Interviewer: The starting design is an antibody Fv against the uncharacterized Bacillus anthracis protein pXO2-82.

Target: MSQNNFYMVEHVDQVKNEVHLSKYLFNKQVIVKVSEKEAAAYAEFMNGAVEHDSIPFVKYDEERGLICE

Antibody: VH: QVQLVQSGAEVKKPGSSVKVSCKASGGSFSEDPISWVRQAPGQGLEYLGWILPLDDETKYNEKFKGRVTITADKSTSTAYMELSSLRSEDTAVYYCARLVIDLRLQSIYFYWGQGTMVTVSS VL: DVVMTQSPLSLPVTLGQPASISCRSSQSVVFSGGNTFLYWFQQRPGQSPRRLIYKASSLDSGVPDRFSGSGSGTDFTLKISRVEAEDVGVYYCMQALQGSYTFGQGTKLEIK

Modelled complex:
């Protein structure tokens, strides 16, 4: 049973309040429904990662369908 | 500090199998992909496959599919690579390499084992 | 699979002179938003590969500043501004974005 895995934020859809994740090294994508506030925060996080040339890693709980970190 | 210590050199006959171990220390073993790479004498680096110990998911270079098995033992923080049906062309130094993901620094680091010489001869 | 192609494969260089190694990938190794999963390794004779450069242009800890990396998308370059005797070895580019790690063929740097 998988536990938290590393995912990268690929895209944030602030109209639909969705965070699109890509599992690192796998051909697997998930879409996480979030609140409007959370979508804005993840968009800011992704933009910050681009600005600082860092990789927007998060941890994702596959059993609960939630971003943990 | 992240370290990878591999098992010792092996001499094998054609048609047999070899299993190389890679004991990791430092970091979080279960969350770090462990890959296996080999280098035949005078040749470049050749990827064999990798495992994510967290869920035992593996991917293999198709060139070796059916002959390579990669496993991990989380209780001992040790990854294994087994190559079967050995041929003389499999003579190489076999390396494990560990990818460490650092969420705080939002970056990826690579660490290599010291290598294991496997010699296949009649 | 992403194919990584290096040139030249053999690079004889006079001590103190610059060296330049090219690496091309068959697909982009840039993740959404600009993060580049392109790495350079140095393998000295008889040793395991050593990390030199991550994210195409960032020097790894302890790597002399005579090394530099550049490029984007599919075209990347490793440069040594002034080659020293200790730089002898084989240099590999590697991508770490697409499904599995793939390496270039290696460039053997020698002092002529």
């Amino acid at each position: 049973m998988s536990q938290n895995n590393f995912y990268m934020v690929e895209h944030v859809d602030q109209v639909k309040n969705e965070v699109h994740l890509s599992k690192y090294l796998f051909n697997k994508q998930v879409i996480v429904k979030v609140s409007e506030k959370e979508a804005a925060a993840y968009a800011e996080f992704m933009n910050g990662a681009v600005e600082h040339d860092s990789i927007p890693f998060v941890k994702y709980d596959e059993e609960r369908g939630l971003i943990c970190e | 500090q992240v370290q990878l210590v591999q098992s010792g050199a092996e001499v094998k006959k054609p048609g047999s199998s070899v299993k190389v171990s890679c004991k990791a220390s430092g970091g979080s073993f279960s969350e770090d992909p462990i890959s296996w790479v080999r280098q035949a004498p005078g040749q470049g680096l050749e990827y064999l496959g990798w495992i994510l110990p967290l869920d035992d998911e593996t991917k293999y270079n198709e060139k070796f599919k059916g002959r390579v098995t990669i496993t991990a033992d989380k209780s001992t923080s040790t990854a294994y690579m087994e190559l079967s049906s050995l041929r003389s062309e499999d003579t190489a130094v076999y390396y494990c390499a560990r990818l460490v993901i650092d969420l705080r620094l939002q970056s990826i680091y690579f660490y290599w084992g010291q290598g294991t010489m496997v010699t296949v001869s009649s | 699979d992403v194919v990584m192609t290096q040139s030249p494969l053999s690079l004889p260089v006079t001590l103190g002179q610059p060296a330049s190694i090219s690496c091309r990938s068959s697909q982009s190794v840039v993740f959404s938003g600009g993060n580049t999963f392109l790495y350079w390794f140095q393998q000295r004779p008889g040793q395991s590969p050593r990390r030199l450069i991550y994210k195409a242009s960032s020097l790894d800890s302890g790597v002399p500043d005579r090394f530099s990396g550049s490029g984007s998308g599919t075209d990347f370059t490793l440069k040594i501004s002034r080659v020293e005797a200790e730089d002898v070895g084989v240099y590999y580019c590697m991508q770490a974005l697409q499904g599995s790690y793939t390496f270039g063929q290696g460039t053997k740097l020698e002092i002529k």

Numbering is sequential along each chain. How does the antibody sit?

Designer: Heavy CDR3 lies against the target's aromatic F6, Y24 and F57. Light CDR1 covers target M8 and I55, while light CDR3 meets target Y24 and L25. All structures and binding changes here are computational predictions, not observations.

Interviewer: The first mutant has three light swaps: S to K at position 58, G to A at 99, and Y to L at 101.

Designer: Light S58 has no steady partner, G99 grazes target L25, and Y101 packs against it. The result is a predicted gain, making this the template, our best design so far. Light K58 forms a salt bridge with target D53, and A99 adds packing and a backbone hydrogen bond to L25, which L101 only brushes. Either addition could explain it.

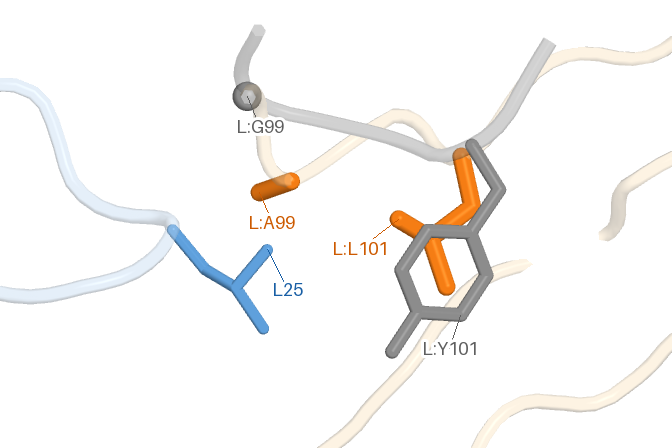
Light G to A at 99 and Y to L at 101 beside target L25, with old side chains gray, new ones orange and target residues blue. In every panel, a dashed line is a polar contact in that particular model; a bond that most other predictions lack is treated as absent in the text.

Interviewer: What about light F to H at position 31 and Q to F at 98?

Designer: Light F31 covers target M8, V9, E10 and S22; Q98 skims L25. The pair is predicted to be neutral, so the template stays. Histidine hydrogen-bonds to E10, perhaps offsetting lost packing on V9 and S22.

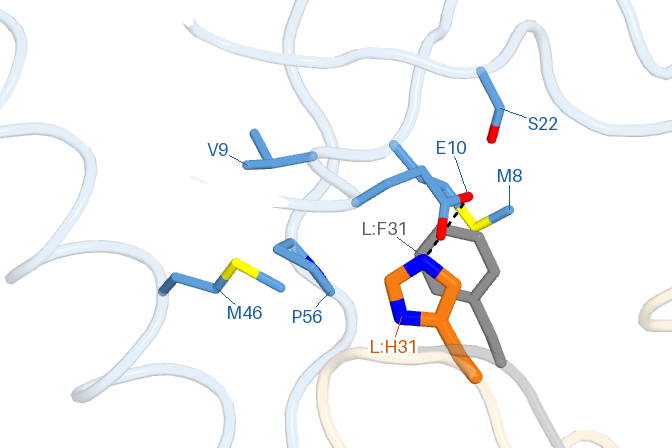
Light F to H at 31, near target M8, E10 and P56.

Interviewer: And heavy L to Y at position 99 with I to M at 101?

Designer: Both originals touch target Y24, and heavy I101 also meets F6 and F57. A large loss is predicted, with no reliable placement of the antibody. This aromatic patch may not accommodate bulkier or longer side chains.

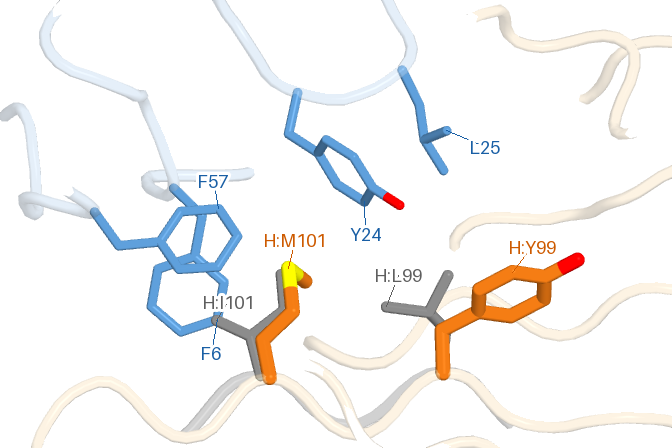
Heavy L to Y at 99 and I to M at 101, with target F6, Y24 and F57.

Interviewer: Heavy E to D at position 31 and L to F at 103, plus light G to S at 34?

Designer: Heavy E31 pairs with target K59, heavy L103 contacts F6, F57 and K59, and light G34 has no steady partner. The prediction is no real change. Aspartate and phenylalanine both reach target N5 but leave F6 and K59, possibly an even trade.

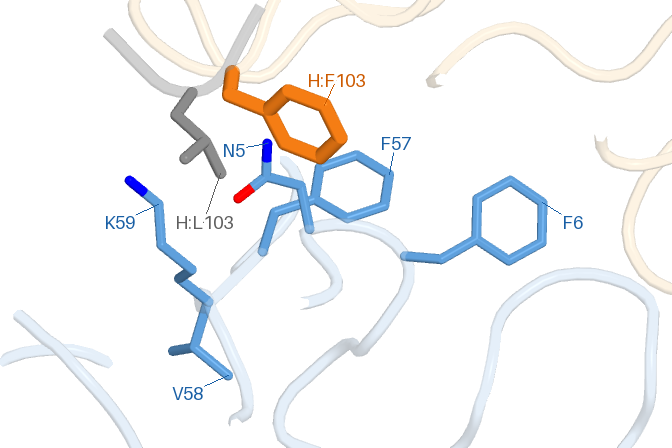
Heavy L to F at 103, near target N5, F6 and F57.

Interviewer: Heavy W to Y at position 50, with light K to H at 55?

Designer: The tryptophan rests on target L25 and F26; the lysine touches I55 and hydrogen-bonds to D53's backbone. This is predicted to be neutral. Tyrosine bonds to L25's backbone while the D53 bond disappears, so the effects may cancel.

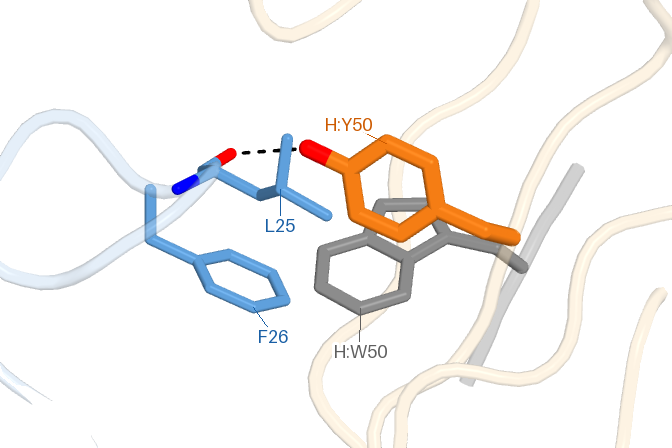
Heavy W to Y at 50, beside target L25 and F26.

Interviewer: How about heavy L to I at position 54 and light Q to H at 98?

Designer: The leucine lies against target Q3 and N5, and the glutamine skims L25. Together the swaps are predicted to be deleterious. Isoleucine makes only glancing contact and light A99 loses its backbone bond to L25; either could be responsible.

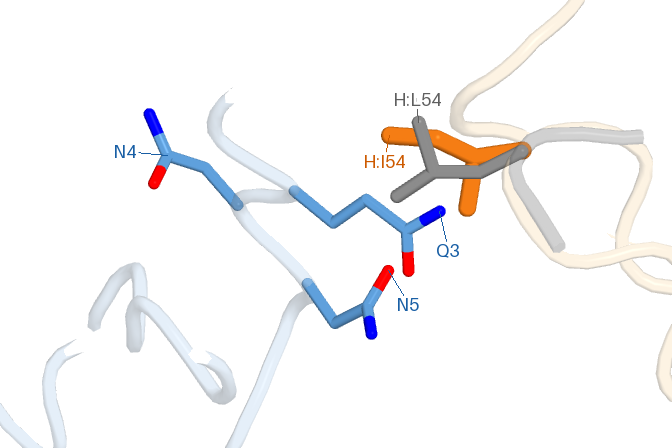
Heavy L to I at 54, near target Q3, N4 and N5.

Interviewer: And that same heavy swap with light G to S at position 34?

Designer: Again the leucine starts on target Q3 and N5, and the glycine lacks a partner. This brings a predicted gain and becomes the template. Isoleucine packs against Q3 and serine finds no lasting contact, so the contacts don't explain it.

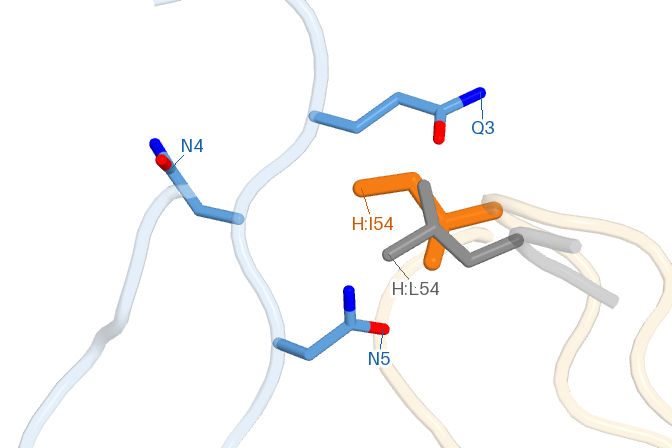
Heavy L to I at 54, with target Q3, N4 and N5.

Interviewer: Heavy D to T at position 55 and Q to S at 106, with light F to Y at 37?

Designer: Heavy D55 pairs with target K23. Heavy Q106 touches target S54 and I55 and bonds to F57's backbone, while light F37 sits against M8, Y24 and I55. The predicted loss is large, leaving no trustworthy pose. Serine may be too short, or tyrosine's hydroxyl unwelcome among hydrophobic neighbors.

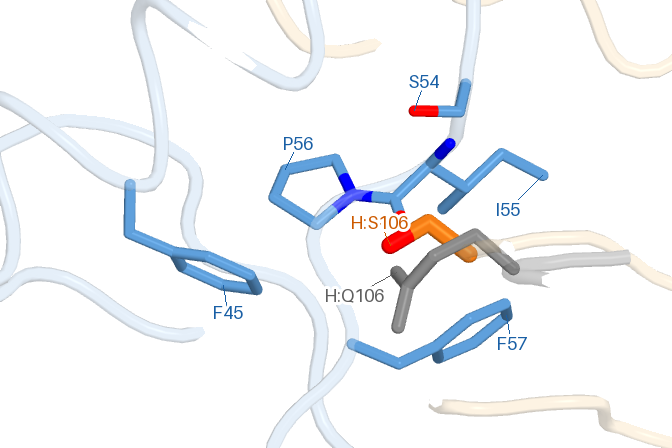
Heavy Q to S at 106, near target S54, I55 and F57.

Interviewer: Light F to V at position 37 and A to T at 99?

Designer: The ring covers that same patch, and the alanine holds target L25. This is predicted to be strongly deleterious, with the pose uncertain. Valine may leave a gap, or branched threonine may crowd the backbone bond.

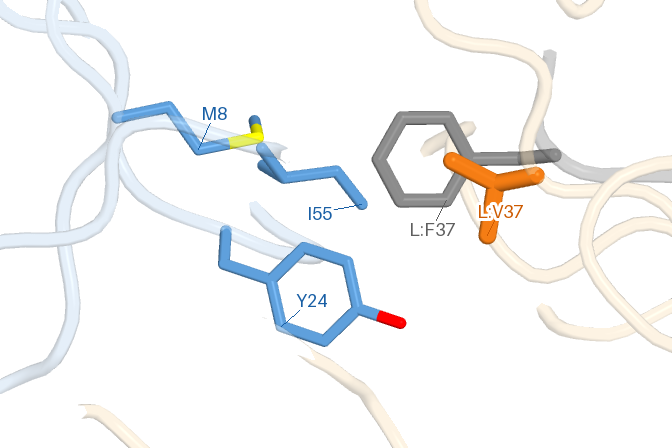
Light F to V at 37, beside target M8, Y24 and I55.

Interviewer: What of heavy I to L at position 54 with light K to T at 58?

Designer: The isoleucine touches target Q3, and the lysine pairs with D53. It's a predicted loss. Leucine still reaches Q3 and adds N4, but threonine only grazes D53, suggesting the missing salt bridge matters.

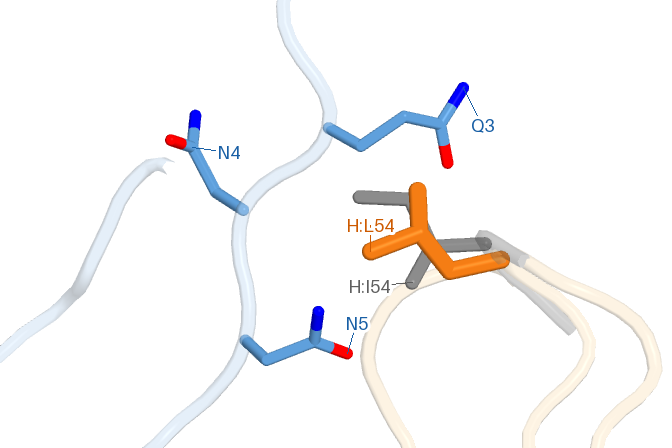
Heavy I to L at 54, near target Q3, N4 and N5.

Interviewer: Heavy I to E at position 54 and E to F at 57, plus light S to H at 32?

Designer: Heavy I54 meets target Q3, heavy E57 pairs with K23 and touches F26, and light S32 bonds to E10's backbone. A large predicted loss follows, without a dependable structure. Removing the charge facing K23 or crowding the serine's site might contribute.

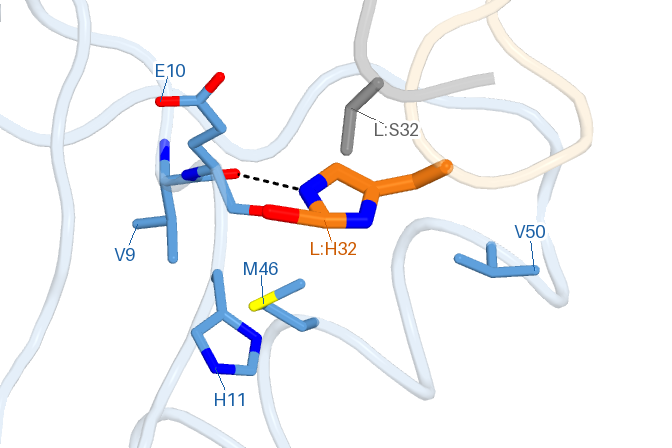
Light S to H at 32, near target V9, E10 and H11.

Interviewer: Suppose heavy I to Y at position 54 and E to Y at 57 accompany light F to M at 37?

Designer: The originals contact target Q3, then K23 and F26, then M8, Y24 and I55, respectively. The mutant is predicted to be severely deleterious and cannot be placed reliably. Losing both a salt bridge and the light chain's flat ring is a plausible cause.

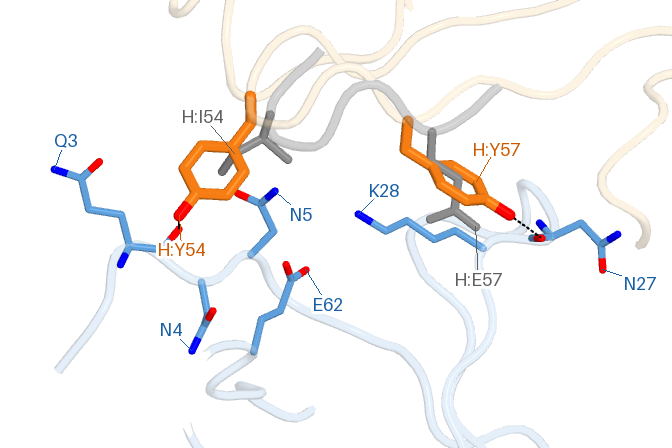
Heavy I to Y at 54 and E to Y at 57 near target Q3, K28 and E62, with the old binder overlaid on the new pose.

Interviewer: Heavy I to L at position 54 with light A to G at 99?

Designer: The isoleucine rests on target Q3; the alanine packs and bonds with L25. A loss is predicted. Leucine adds contact with N4 and N5, but the L25 backbone bond vanishes, as does heavy E31's salt bridge. Flexible glycine may loosen the loop.

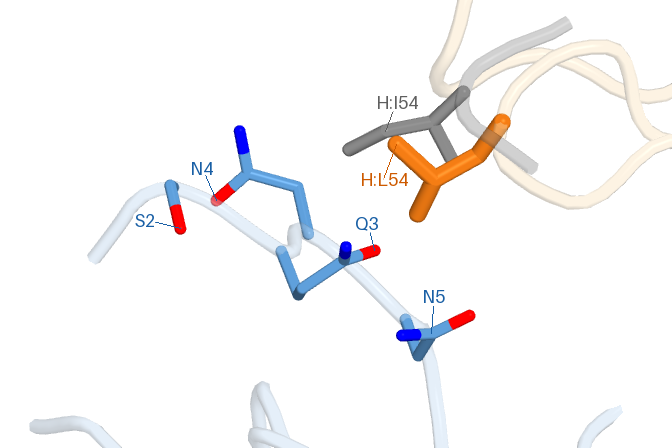
Heavy I to L at 54, beside target S2 through N5.

Interviewer: And heavy L to F at position 103 with light S to P at 100?

Designer: The leucine touches target F6, F57 and K59; the serine has no stable contact. This is predicted to be beneficial and becomes the template. Phenylalanine keeps those partners and adds target V58 and E69, though heavy E31's salt bridge goes. Broader packing may help, or proline may stiffen its loop. The same phenylalanine appears in an earlier neutral mutant, so it cannot take sole credit.

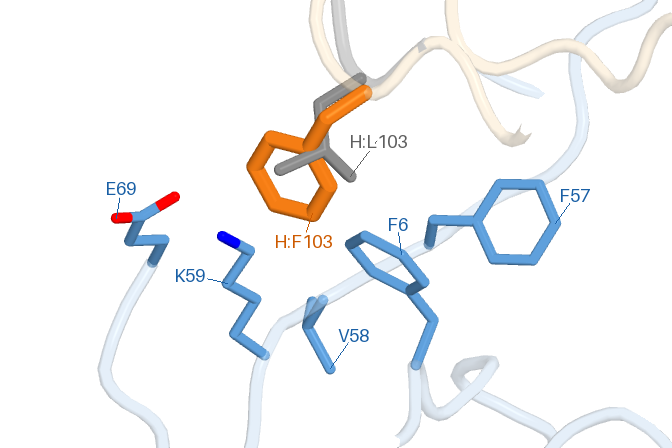
Heavy L to F at 103, among target F6, F57, V58, K59 and E69.

Interviewer: Which design is best overall?

Designer: That one, with a large predicted gain over the start and moderate confidence in its interface. It carries heavy I54 and F103 and light S34, K58, A99, P100 and L101.

Sequence: VH: QVQLVQSGAEVKKPGSSVKVSCKASGGSFSEDPISWVRQAPGQGLEYLGWILPIDDETKYNEKFKGRVTITADKSTSTAYMELSSLRSEDTAVYYCARLVIDFRLQSIYFYWGQGTMVTVSS VL: DVVMTQSPLSLPVTLGQPASISCRSSQSVVFSGSNTFLYWFQQRPGQSPRRLIYKASKLDSGVPDRFSGSGSGTDFTLKISRVEAEDVGVYYCMQALQAPLTFGQGTKLEIK

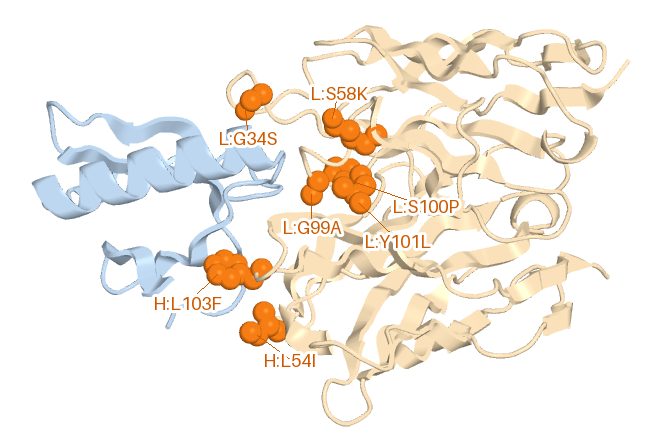
The final complex, with the target pale blue, the binder pale orange and side chains changed from the start as orange spheres.

Interviewer: So what does this target want?

Designer: The predictions favor hydrophobic side chains at heavy 101, 103 and 108 against the target's F6, Y24 and F57 patch, and phenylalanine at light 37 against M8, Y24 and I55. Around that core, they favor lysine at light 58 for target D53, alanine at light 99 for L25's backbone, and glutamine at heavy 106 for F57's backbone. Since the swaps come in groups, individual blame is uncertain, but the predictions argue against replacing light F37 or heavy E57, reshaping heavy L99 and I101 together, or returning light 99 to glycine.